The target is a DUF4183 domain-containing protein from Paenibacillaceae.

Target sequence: MAASLIKLFVSATASAPVATGGAATTTITPAVTRYNAAITADMITASNTTIPADSFLDDTGAAISAFPSVPSTAYIHVYVNGVIQEAGLSSLSTTQLVLSTTSAPAGAPVNVVITDLTNVSSPITTEPTISAPTITIQL

Starting nanobody, numbered sequentially along the chain: EVQLVESGGGLVQTGDSLRLSCAASGSIFSRARLAWFRQAPGKQRELVARVTRTGITDYADFAKVRFTISRDTAKQTVYLQMSSLRPEDTAVYYCAVFHGLDSYWGQGTQVTVSS

No measurements enter this account; every structure and outcome is predicted.

## Trial 1: position 98

With F to L at position 98, in the binder's CDR3, the complex is predicted to be less stable. F98 rests against target T40, A41 and D42, whereas the leucine variant cannot be placed reliably. Leucine is also hydrophobic, so the ring's breadth or shape probably matters. The starting design remains the current lead.

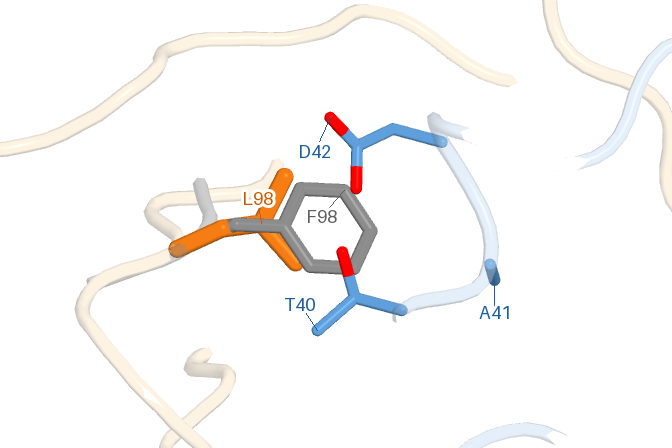
F to L at position 98, with the old side chain gray, the new one orange and target T40, A41 and D42 blue. Here and below, any dashes link polar atoms that lie close in one sampled model; some don't hold up in repeat predictions, and the text doesn't count them.

## Trial 2: position 100

The variant with G to T at position 100, in CDR3, looks like a better binder in the prediction. Both residues only graze target T40, so local contacts do not explain the gain. Elsewhere, binder R50 gains a salt bridge to target D42, and binder T52 settles against target D54 while binder R53 loses some contact with it. The variant becomes the current lead.

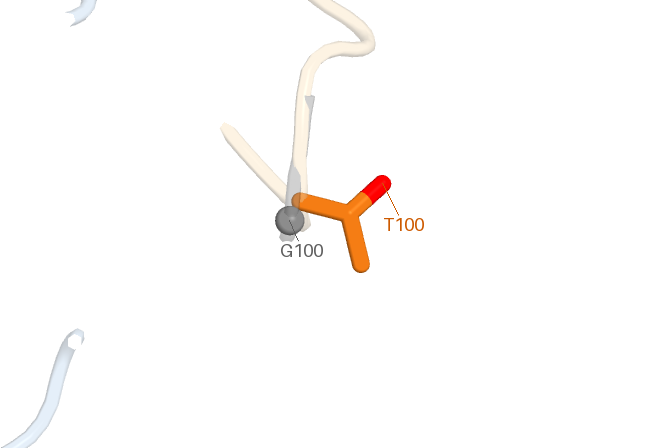
G to T at position 100, with no target residue near enough to draw.

## Trial 3: positions 53 and 98

Combining R to L at position 53, in CDR2, with F to H at position 98 gives much weaker predicted binding than the current lead. Binder R53 had hydrogen-bonded to the target backbone at D54 and I64, and F98 had covered target T40 through D42; the variant has no dependable binding mode. Histidine's smaller, more polar ring may be a poor replacement, but either substitution could be responsible. Both are dropped.

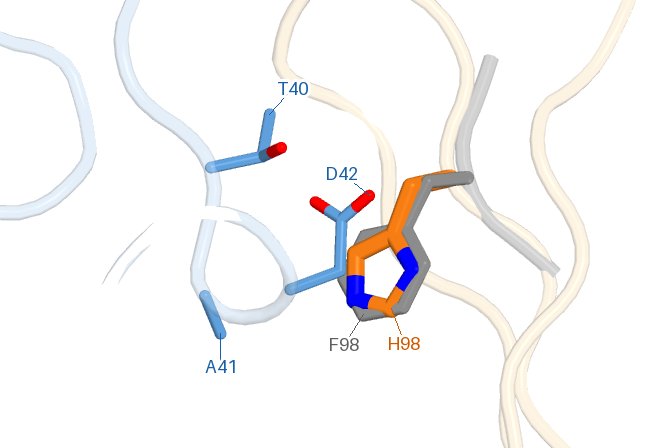
F to H at position 98, beside target T40, A41 and D42.

## Trial 4: positions 58 and 98

If the binder acquires D to Y at position 58, in CDR2, and F to L at position 98, the complex is expected to be far less stable. Binder D58 only brushes target T45 and T50, and the variant's position is too uncertain to show what tyrosine does. L98 was already unfavorable alone, so Y58 cannot be judged separately. The current lead stands.

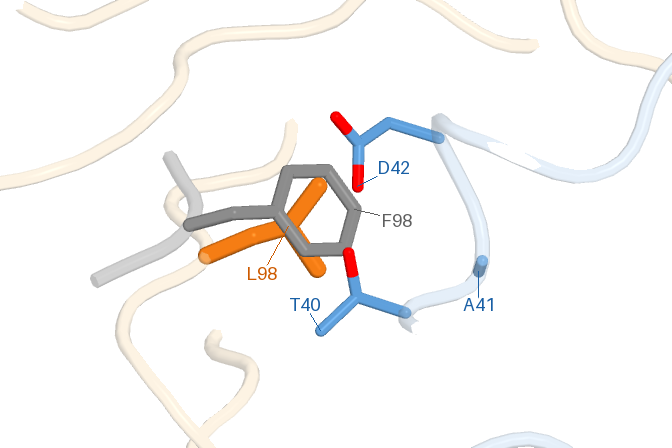
F to L at position 98, with target T40, A41 and D42.

## Trial 5: positions 32 and 58

With A to S at position 32, in CDR1, and D to L at position 58, the modelled variant looks like a far better binder. Neither residue at 32 makes lasting target contact. L58, however, nestles against target M43, T45 and T50, a patch that aspartate hardly reached. Methionine and the threonine methyl groups plausibly suit a nonpolar partner, although the leucine is not tested alone. Binder D61 also gains a hydrogen bond to target S47, while binder R53 loses its bond to the backbone of target D54. Both substitutions enter the current lead.

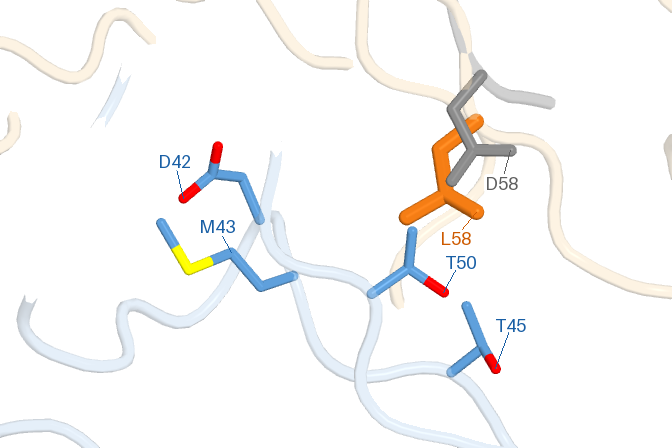
D to L at position 58, among target D42, M43, T45 and T50.

## Trial 6: positions 52 and 100

For T to K at position 52, in CDR2, together with T to E at position 100, computed binding is much weaker. Binder T52 had fitted against target P52 and D54, hydrogen-bonding to the aspartate, while T100 was peripheral. No convincing bound arrangement emerges for the variant. Lysine may be too long here despite its complementary charge, though the glutamate could also contribute. Neither is kept.

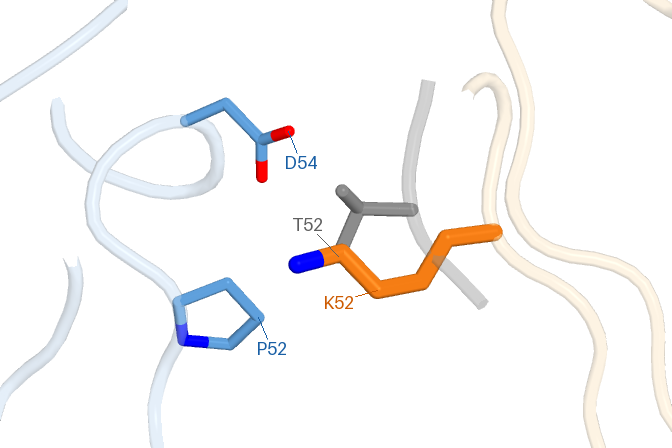
T to K at position 52, next to target P52 and D54.

## Trial 7: positions 52 and 53

Given T to R at position 52 and R to Y at position 53, the predicted complex is far less stable. Binder R52 stays against target P52 and forms a salt bridge with target D54, and Y53 lies against D54 as arginine did. But binder R50 loses its hydrogen bond to the backbone of target T50, and binder T54 loses one to D54. New contacts, including binder R31 to the backbone of target I64, evidently do not compensate. A long residue at 52 may disturb its neighbors' bonds. The current lead is unchanged.

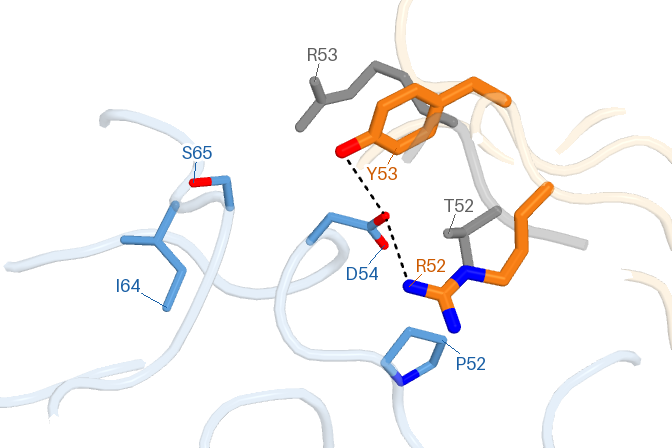
T to R at position 52 and R to Y at position 53, near target P52, D54, I64 and S65.

## Trial 8: positions 100 and 103

The variant with T to G at position 100 and S to E at position 103, both in CDR3, looks neither better nor worse in the prediction. Binder position 100 still just skims target T40, and position 103 has no persistent contact before or after. The added charge probably lies too far out to matter. The current lead keeps T100 and S103.

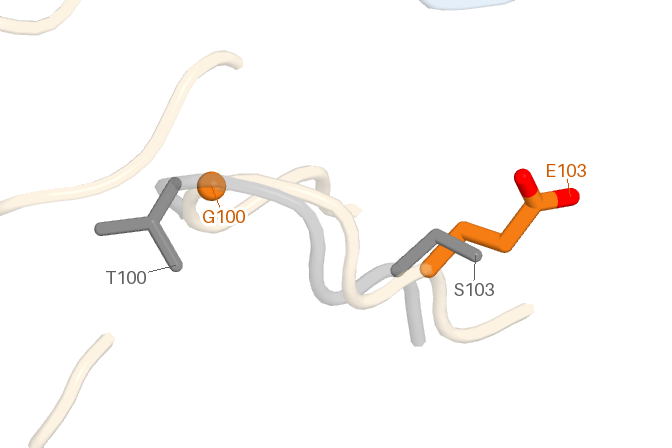
T to G at position 100 and S to E at position 103, with no target residue in drawing range.

## Trial 9: positions 56 and 101

With I to V at position 56, in CDR2, and L to D at position 101, in CDR3, the variant is predicted to bind about as strongly as the current lead. The shorter valine loosens contact with target T95, only brushing it and Q96. Binder position 101 remains at the fringe, near target A38. Both sites seem tolerant, but neither substitution is adopted.

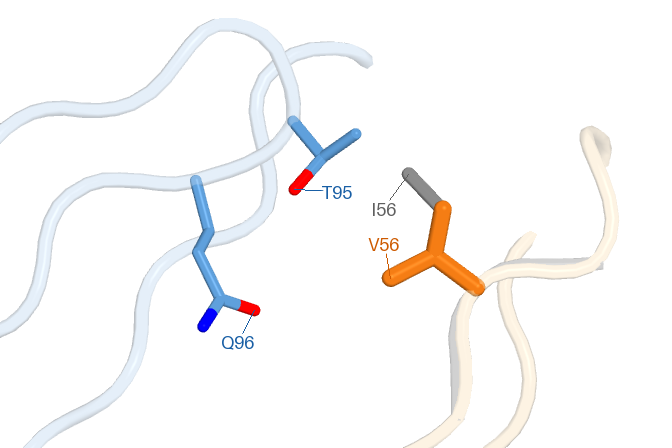
I to V at position 56, beside target T95 and Q96.

## Trial 10: position 35

Should the binder take A to R at position 35, in CDR1, the complex is computed to be far less stable. Binder A35 sits just within reach of target D42, and the arginine variant finds no reliable placement. Binder R33 and R50 already pair with that aspartate, so another long cation probably has too little room. Alanine stays.

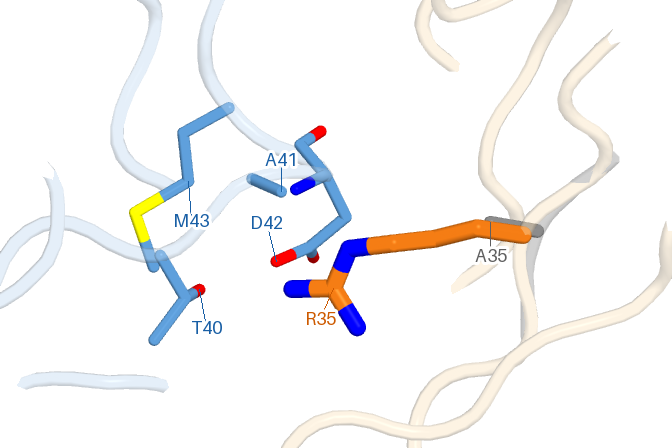
A to R at position 35, laid onto the earlier design's pose, with target T40, A41, D42 and M43.

## Trial 11: position 35

The variant with A to H at position 35 looks like a much worse binder in the model. Histidine touches target D42 and hydrogen-bonds to it, and new bonds also form to target D54 and S55. However, binder R33 and L47 lose their close fit against D42, and binder F37 loses target A41. As with arginine, crowding is the likely cause: the larger residue seems to cost its neighbors their contacts. A35 is retained.

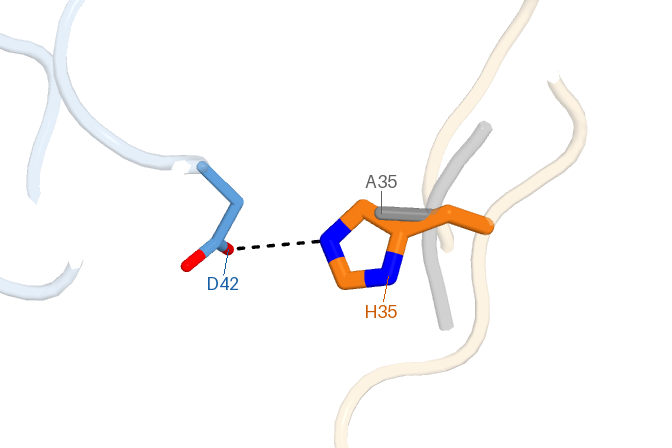
A to H at position 35, next to target D42.

## Trial 12: positions 52 and 58

Pairing T to I at position 52 with L to M at position 58 weakens predicted binding greatly. Isoleucine still meets target P52 and D54 but has no hydroxyl to bond with the aspartate, and binder T54 also loses a hydrogen bond there. Methionine keeps target T45 and T50 but misses M43, and the bond from binder D61 to target S47 disappears. Either substitution could account for the decline, and both are discarded.

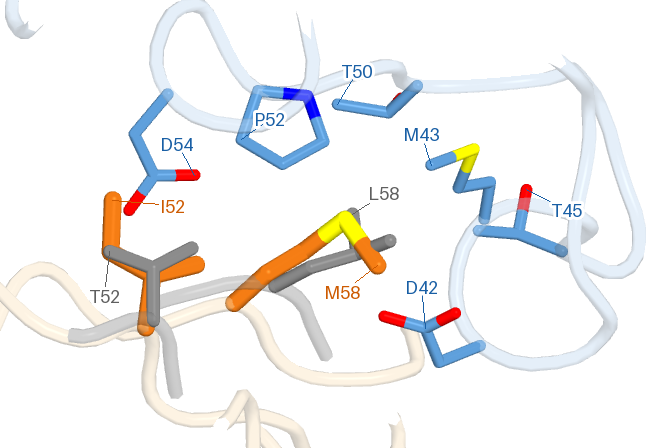
T to I at position 52 and L to M at position 58, with target D42, M43, T45, T50, P52 and D54.

## Trial 13: positions 58 and 98

With L to Y at position 58 and F to Q at position 98, the complex is expected to be much less stable. Binder Y58 reaches target T45 and T50 but not M43, while Q98 keeps target T40 and D42 but not A41. Binder I56 and D61 also lose target T95 and S47, respectively. The missing contacts with M43 and A41 suggest a poorer nonpolar fit at both sites. The current lead holds.

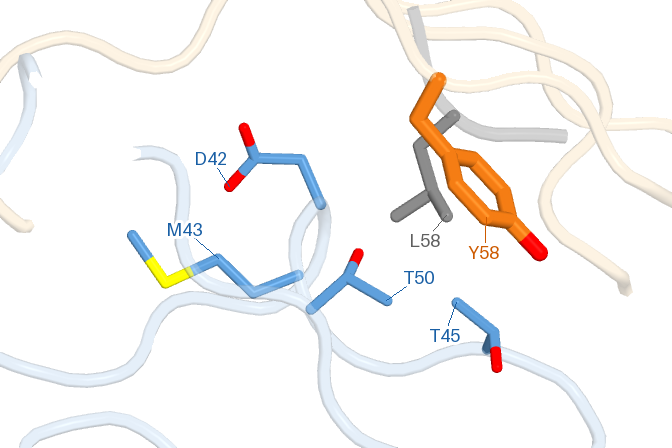
L to Y at position 58, among target D42, M43, T45 and T50.

## Trial 14: position 100

The variant with T to G at position 100 alone is predicted to be neither a better nor a worse binder. Either residue makes only glancing contact with target T40. The benefit of threonine in trial 2 therefore does not show in this background, which argues against a specific interaction. T100 stays in the current lead.

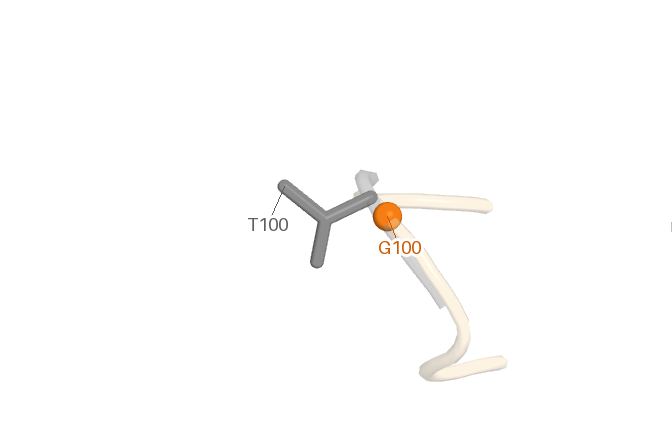
T to G at position 100, with no target residue close enough to show.

## Trial 15: positions 58 and 98

For L to F at position 58 with F to V at position 98, modelled binding is far weaker. Binder F58 misses target M43 and V98 misses target A41, as their counterparts did in trial 13. Binder R50 loses its salt bridge to target D42, and the contacts with target T95 and S47 go again. Both new residues are hydrophobic, so shape appears to count as well as polarity. Neither is carried forward.

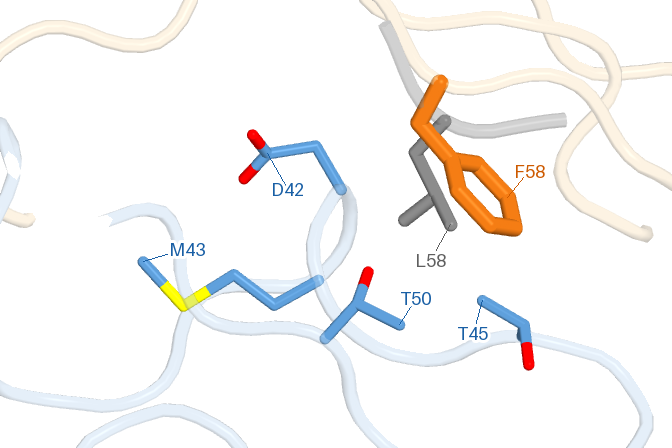
L to F at position 58, near target D42, M43, T45 and T50.

## Trial 16: positions 53 and 101

If the binder takes R to F at position 53 and L to I at position 101, the predicted complex is about as stable as before. Phenylalanine lies against target D54 as arginine did, and isoleucine, like leucine, only skims target A38 and T40. The charge at 53 seems dispensable, which points toward position 52 as the likelier problem in trial 7. The current lead does not change.

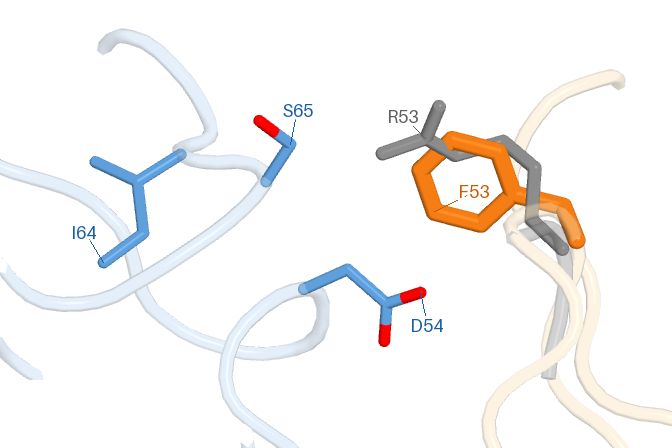
R to F at position 53, beside target D54, I64 and S65.

## Trial 17: positions 52 and 99

With T to S at position 52 and H to F at position 99, in CDR3, the variant looks like a better binder in the prediction. Serine keeps the contact with target P52 and the hydrogen bond to target D54, though it fits less closely against the aspartate. Neither residue at 99 steadily touches the target. Binder R53 gains backbone hydrogen bonding with D54, and binder R33 reaches target M43. Removing a methyl group may let CDR2 settle, but an indirect effect of F99 cannot be excluded. Both substitutions are kept.

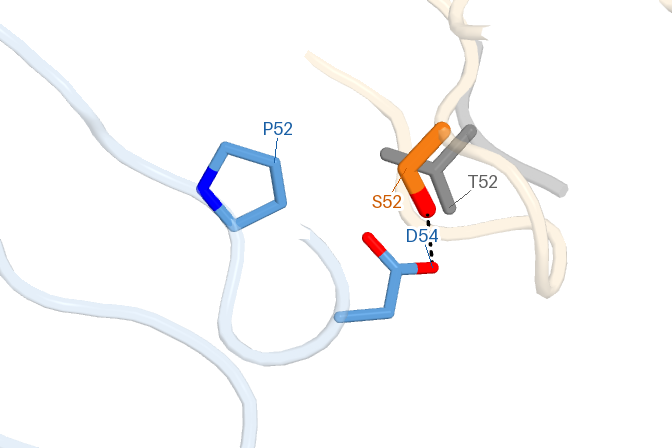
T to S at position 52, next to target P52 and D54.

## Final design and what the target wants

The trial 17 variant is the best overall, predicted to bind far better than the start through a confidently modelled interface. It carries A to S at position 32, T to S at 52, D to L at 58, H to F at 99 and G to T at 100.

Final sequence: EVQLVESGGGLVQTGDSLRLSCAASGSIFSRSRLAWFRQAPGKQRELVARVSRTGITLYADFAKVRFTISRDTAKQTVYLQMSSLRPEDTAVYYCAVFFTLDSYWGQGTQVTVSS

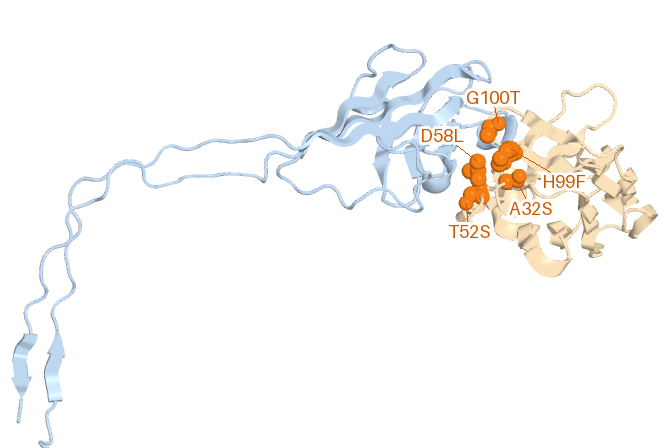
The whole final complex, with the target pale blue, the binder pale orange and side chains that differ from the start as orange spheres.

The predictions favor a binder that encloses target A41, D42 and M43, a short helical stretch. Binder R33 and R50 supply salt bridges to D42, framework F37 and L47 supply nonpolar contacts, and F98 spans T40 through D42. Every variant lacking that phenylalanine fares worse. Position 35 is best left small, since larger residues appear to crowd the site even when they can bond to D42.

At target D54, the predictions favor small hydroxyl side chains: serine or threonine at binder position 52, supported by T54. Long cations and isoleucine at 52 appear only in much poorer variants. At binder position 58, leucine is preferred, being the only residue seen to reach target M43 along with T45 and T50, while binder D61 bonds to target S47. Evidence at both 52 and 58 comes from paired substitutions.

Binder positions 53, 56, 100, 101 and 103 tolerate some change. The main things to avoid are replacing F98, adding bulk at 35 or 52, and gaining a salt bridge or hydrogen bond at the expense of the surrounding fit.